Designing a minibinder against a bacterial nuclear transport factor 2 family protein

The chemical problem at this site is to cover nonpolar patches on a sheet while accommodating the charged side chains among them. The target, a bacterial protein of the nuclear transport factor 2 family, presents alanine, valine and isoleucine alongside arginine, glutamate and aspartate, with loops offering exposed backbone. A binder has to bury the nonpolar surface without stranding polar groups away from both water and a partner.

Target sequence: MQPEEIRAIIKQAGDAWVKEDAEAFASLFGQEGEFIVPGNRWVGRDTIRDVAEGFFKSYSNIKVEIKQIIIEGDRAAVEWYWEDREDATNRLNRADDAIVIEFKNDQIVRFREYIDTQTWGG

Starting binder: PNSQFFSENISDEALLKIIDQYAEMLDDLLDFLERSGPEDKESLEKILNMVDRTYERLERRYEERQRKKRQ

The two are predicted to dock like this:
């Protein structure tokens, strides 16, 4: 993939969260793509869409600011700033996230995200 | 985005699973660093340090839990 194509997909991933658009996020993945967060791993577009939809039922006011994108071959390392609000408590959450993304056939095959706990919770 | 691992009530098994995931991330980032050009080294080291800091904190938490079980 060209670096500009990789950057566009990463921007689209962040935009999907901000717009609370689970289908837009899931559609970036290959049919067997992996979405990995601490403690969880989901495989496949339908599962990833359902996970994102579930998140949007409980969290709102999502903000994503991409800080860095480093590209090597068909992989990217991303740092982005994240905010959300937990609807049940009105608690505001902030974090810096580290993400490693693997691409194949112009699609995400693995999206591995880890949260920097030093910045979590503000 | 997942805040579950901030819970003090997380089981030892779940904590170890998360620690293993962080170790896998560090392995990926070290490989990434080795293959990248010099212009990306500082930025990748920043990201690697972010992940390593969390990894070390989680390992210390696990070790403290094991020590308390022996007391």
């Amino acid at each position: 993939m060209q670096p500009e194509e990789i950057r566009a997909i990463i921007k689209q991933a962040g935009d999907a969260w901000v717009k609370e658009d689970a289908e837009a996020f899931a559609s970036l993945f290959g049919q067997e793509g992996e979405f990995i967060v601490p403690g969880n791993r989901w495989v496949g577009r339908d599962t990833i869409r359902d996970v994102a939809e579930g998140f949007f039922k409980s969290y709102s006011n999502i903000k994503v600011e991409i800080k860095q994108i480093i590209i090597e071959g068909d992989r990217a390392a991303v740092e982005w700033y994240w905010e959300d609000r937990e609807d049940a408590t009105n608690r505001l959450n902030r974090a810096d996230d580290a993400i490693v993304i693997e691409f194949k056939n112009d699609q995400i095959v693995r999206f591995r995200e880890y949260i920097d706990t030093q910045t979590w919770g503000g | 985005p997942n805040s579950q691992f901030f819970s003090e009530n997380i089981s030892d098994e779940a904590l170890l699973k998360i620690i293993d995931q962080y170790a896998e991330m560090l392995d990926d980032l070290l490989d990434f660093l080795e293959r990248s050009g010099p212009e990306d080294k500082e930025s990748l080291e920043k990201i690697l340090n972010m992940v390593d800091r969390t990894y070390e904190r989680l390992e210390r938490r696990y070790e403290e839990r094991q020590r308390k079980k022996r007391q």

The binder has 71 residues and meets the target with an N-terminal loop and two helices. All structures and effects described here are computed rather than measured, with each outcome resting on a model's assessment of the interface. Every mutant is made from, and compared with, the best design so far, called the reference. Substitutions are always in the binder.

1. P1→S, at the tip of the binder's loop, is predicted to be tolerated. Proline rests against target W17, F55 and W82, whereas serine reaches only W82. Two contacts from helix 2, to target T117 and Q118, also lapse. The fit of the proline ring against these aromatics seems to contribute little, and the starting design remains the reference.

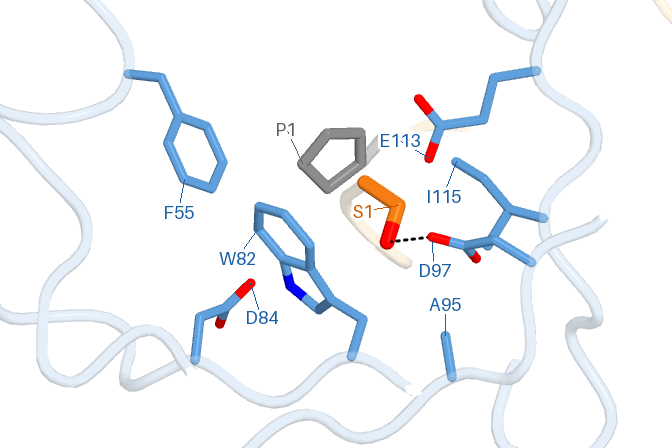
P1→S near target F55 and W82, with the old side chain in gray, the new one in orange and target residues in blue. Dashes in these pictures mark polar contacts in a single prediction; the text counts only contacts that most of the models share.

2. Together, L29→R and F32→I in helix 1 and M50→Y in helix 2 are predicted to be severely damaging. In the reference, L29 touches target V100, F32 lies across I70, I71, E72, R75, A76 and A77, and M50 meets E79 and D96. The mutant cannot be placed reliably on the target, so its contacts are unknown. Putting a charge beside a valine could be costly, but the three effects cannot be separated, and none of the substitutions is kept.

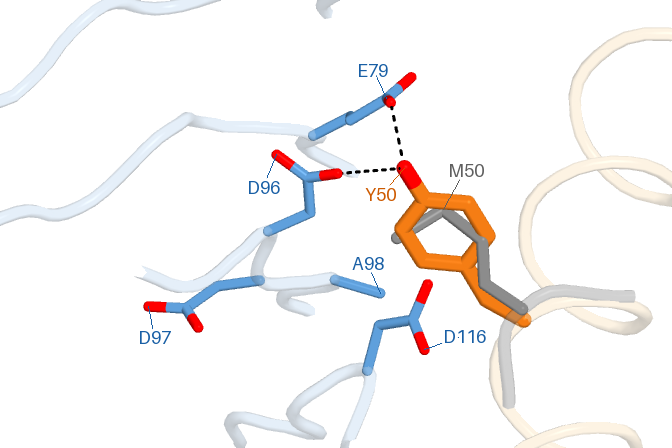
M50→Y with target E79, D96, D97, A98 and D116.

3. The helix 1 substitution Q21→D is predicted to be neutral. Like glutamine, aspartate lies against target P38 and Y114 and hydrogen-bonds to the backbone of G39, while its own backbone still bonds to Y114. Small contacts shift elsewhere, but a shorter polar side chain appears able to do the same job. The reference keeps Q21.

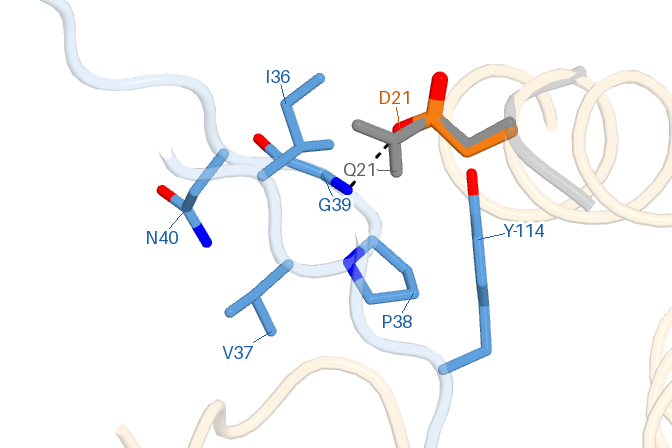
Q21→D beside target P38, G39, N40 and Y114.

4. M25→A, in the middle of helix 1, is predicted to be advantageous. Methionine spreads over target A98, I99, V100, R112 and Y114, and alanine retains only Y114. The binder also loses the salt bridge from D28 to target R110 and the packing of Q21 against Y114. Helix 2, however, gains ground: I47 reaches target V78, and M50 reaches D97 and A98. One reading is that the long side chain props the binder away from the sheet, so that trimming it lets the other helix settle. This mutant becomes the reference.

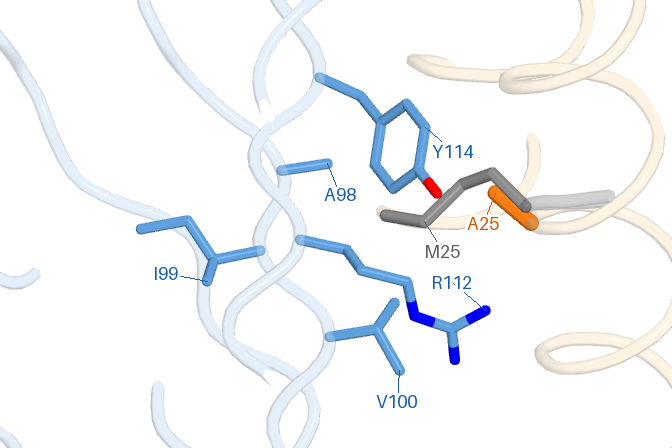
M25→A facing target A98, V100, R112 and Y114.

5. Three helix 1 substitutions, A14→K, F32→I and R35→K, are jointly predicted to be advantageous. K14 touches target G39, where alanine had no lasting contact. I32 covers less than phenylalanine did, keeping only target E72 and R75. K35 behaves like the arginine, lying against target E72 and near the like charge of R75. The new loop contact may help, but no single substitution can be credited. All three pass into the reference.

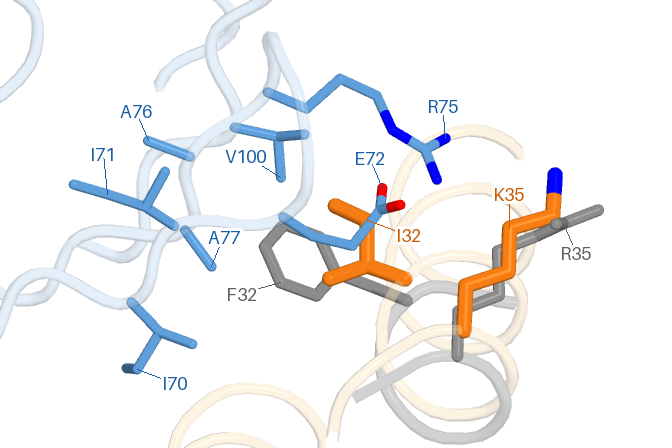
F32→I and R35→K near target I70, E72, R75 and A77.

6. For Q21→M, the prediction is a damaging effect. The reference glutamine hydrogen-bonds to the backbone of target G39 and N40. Methionine nestles against P38 and G39 and preserves the main-chain bond to Y114, but its side chain makes neither loop hydrogen bond. Since aspartate was tolerated here, polarity probably matters more than length. Q21 stays.

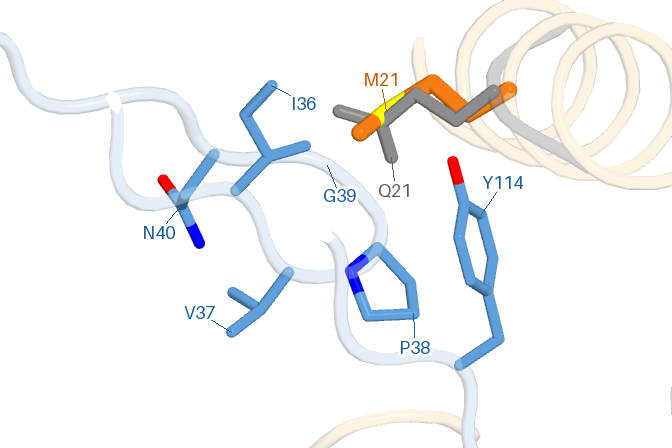
Q21→M next to target P38, G39, N40 and Y114.

7. V51→S, in helix 2, is predicted to be strongly damaging. Valine only grazes target A98, and serine only grazes A98 and Y114, so direct contacts do not explain the outcome. The losses lie elsewhere: binder F6 leaves target I115, I47 leaves V78, and T54 loses its hydrogen bond to the T117 backbone. Valine may support the packing that positions the helices, a role poorly suited to a small polar residue. The substitution is discarded.

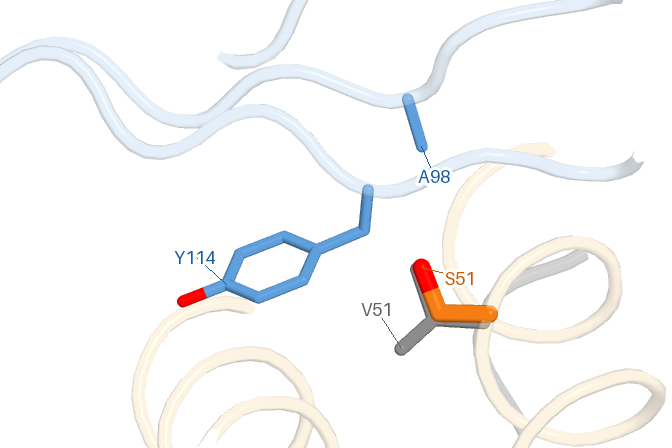
V51→S with target A98 and Y114.

8. Combining S3→P and F5→M in the loop with Y22→W in helix 1 is predicted to be highly damaging. P3 gains a contact with target W120, and M5 touches P38 as phenylalanine did. W22 still lies on target P38 and Y114 and now touches I115, but it lacks tyrosine's hydrogen bond to the I115 backbone. Binder T54 also loses its bond to target T117, and R57 its packing there. These lost anchors are a plausible cause, though the substitutions are not tested separately. The reference is unchanged.

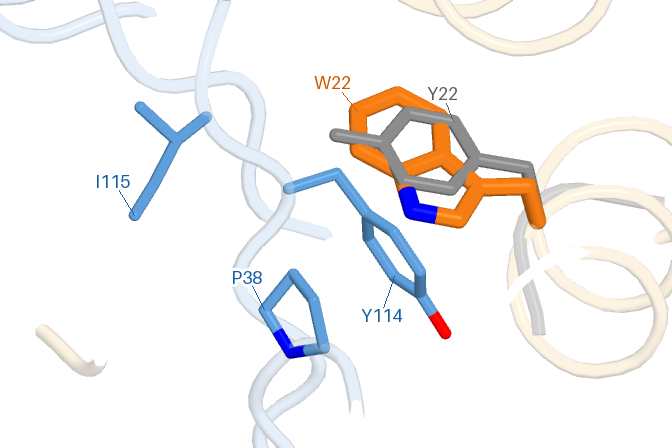
Y22→W against target P38, Y114 and I115.

9. Shortening a helix 1 side chain by L29→A is predicted to be damaging. Leucine reaches target V100, while alanine has no persistent contact with the target. Unlike the same truncation at position 25, this one brings no compensating contacts, and it probably leaves a nonpolar patch uncovered. L29 is retained.

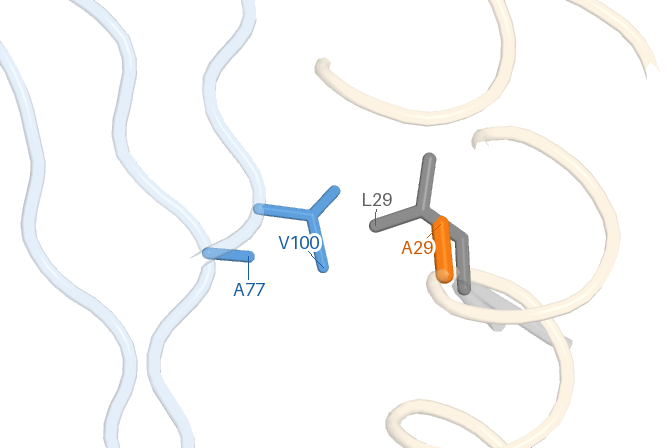
L29→A opposite target A77 and V100.

10. The charge reversal K46→E, in helix 2, is predicted to be tolerated. Lysine forms a salt bridge with target E79. Glutamate sits near that same negative charge but finds a hydrogen bond to target Q68. The new bond may offset the loss, or water may screen the charges enough that the bridge is worth little. With no clear gain, the reference keeps K46.

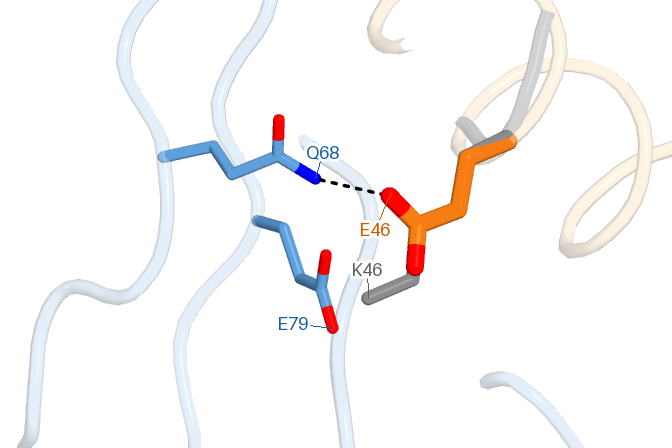
K46→E near target Q68 and E79.

11. A mutant carrying F6→W in the loop and E24→K and L29→Y in helix 1 is predicted to be severely damaging. Residue 6 moves from target I115 and T117 to W120 and G121, and binder S3 and Q4 pick up contacts with Y59. K24 gives up the salt bridge to target R112 and scarcely reaches it. Y29 keeps V100 and adds A77 and a hydrogen bond to the I99 backbone. Meanwhile, binder S43, K46 and I47 lose contacts with target I70, E79 and A77, respectively. The added bulk may lift helix 2 from the sheet, but the charge reversal could also be responsible. None is carried forward.

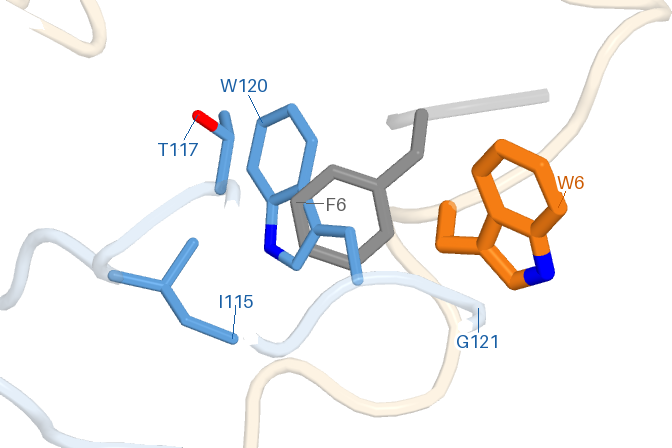
F6→W with target I115, T117, W120 and G121.

12. S43→N, early in helix 2, is predicted to make little difference. Both residues hydrogen-bond to target Q68 and touch I70, and asparagine adds some packing against Q68. Either small polar side chain seems adequate, so serine remains.

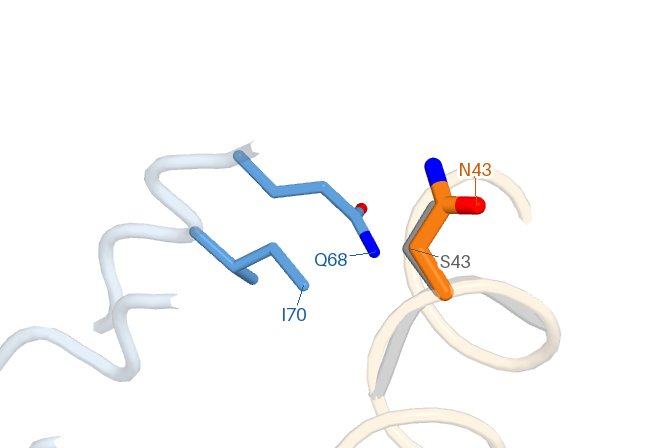
S43→N beside target Q68 and I70.

13. Further along helix 2, T54→N is predicted to be tolerated. Threonine lies against target T117 and hydrogen-bonds to its backbone. Asparagine preserves both interactions and adds hydrogen bonds to D116 and T117, but binder M50 loses contact with D116 and R57 with T117. The gains and losses may roughly cancel, and T54 is kept.

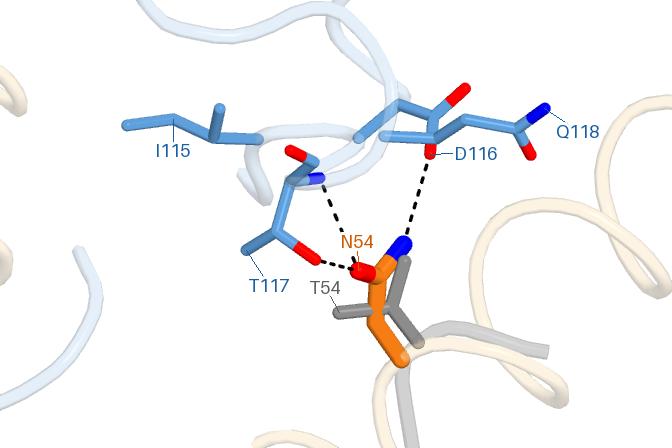
T54→N at target I115, D116, T117 and Q118.

14. The loop substitution Q4→R is predicted to be neutral. Glutamine has no regular partner on the target, whereas arginine hydrogen-bonds to Y59. Such a bond from a flexible loop may barely repay the cost of ordering a long side chain. The reference stands.

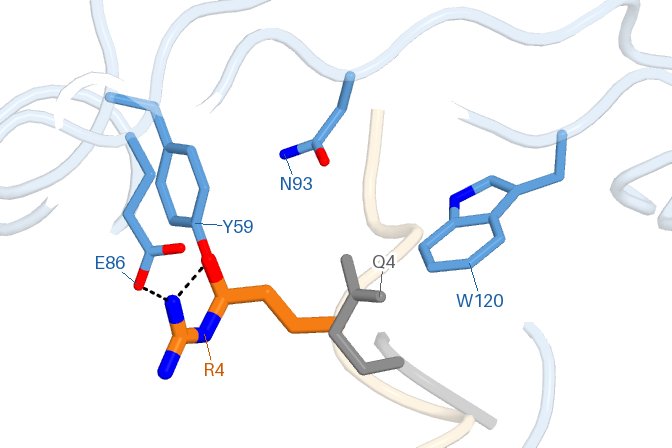
Q4→R near target Y59, E86, N93 and W120.

15. I32→W, in helix 1, is predicted to be advantageous. Isoleucine touches only target E72 and R75. Tryptophan extends over I70, A76 and A77 as well and hydrogen-bonds to E72. Nearby, binder D31 loses its salt bridge to R75 and K35 leaves E72, while E24 gains a bridge to R110 and K46 packs against E79. The indole seems well matched to this mixed patch, offering a broad face to the nonpolar surface and an NH to the polar border. This mutant becomes the reference.

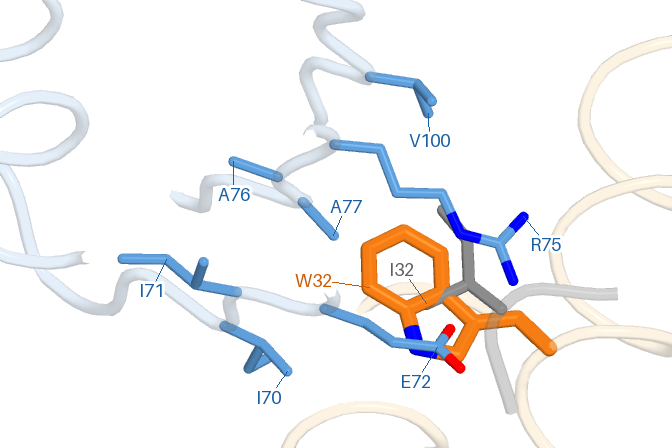
I32→W over target I70, E72, R75, A76 and A77.

16. F5→L in the loop, E24→G in helix 1 and T54→A in helix 2 are together predicted to be strongly damaging. L5 keeps target P38 but exchanges V37 for T117. G24 loses the salt bridges to target R110 and R112, and glycine may also loosen the helix. A54 touches target D116 but lacks threonine's hydrogen bonds to the backbone of I115 and T117. Binder R57 gains a bridge to D116, while F6 and K17 lose contacts. Removing two polar anchors is a likely explanation, although the share of each substitution is unknown. The mutant is not kept.

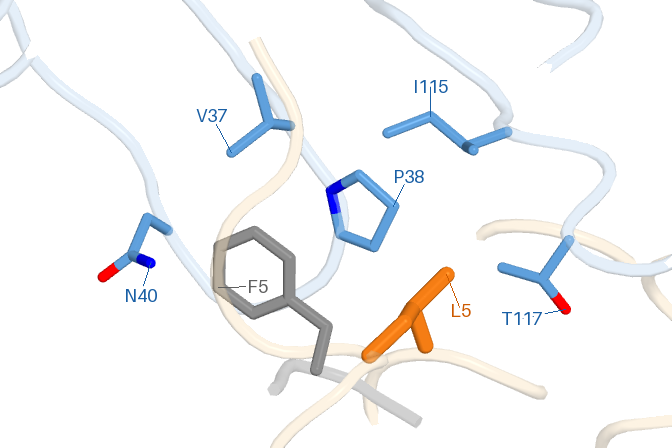
F5→L among target V37, P38, N40, I115 and T117.

The best design overall is mutant 15, which differs from the start by A14→K, M25→A, F32→W and R35→K. Its interface is modelled with confidence and is predicted to be far better than the starting one.

Final binder: PNSQFFSENISDEKLLKIIDQYAEALDDLLDWLEKSGPEDKESLEKILNMVDRTYERLERRYEERQRKKRQ

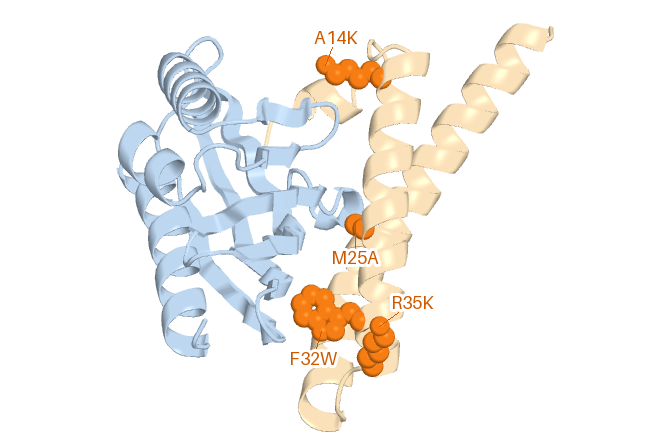
The final complex, with the target in pale blue, the binder in pale orange and the side chains that differ from the start as orange spheres.

The predictions favor a binder whose side-chain sizes follow the relief of the target's sheet. They prefer alanine to methionine at position 25, near target Y114, and leucine to alanine at 29, over V100. At 32, tryptophan does better than isoleucine on the patch from target I70 to A77. Position 51 favors nonpolar valine over serine despite hardly touching the target. Binder I47 and M50 complete the cover of the sheet, though neither is tested alone.

Around this core, the predictions favor a polar side chain at 21 that can bond to the target backbone at G39. They also support keeping Y22 and a hydrogen-bonding residue at 54 for the backbone of target I115 and T117, an acid at 24 for R110 and R112, and F5 and F6 in the loop, although the evidence for their importance comes from combined substitutions. Positions 1, 4, 43 and 46 accept the alternatives tried. The changes to avoid are those that crowd position 25, uncover target V100, make position 51 small and polar, or trade hydrogen bonds to the target's backbone for nonpolar contact.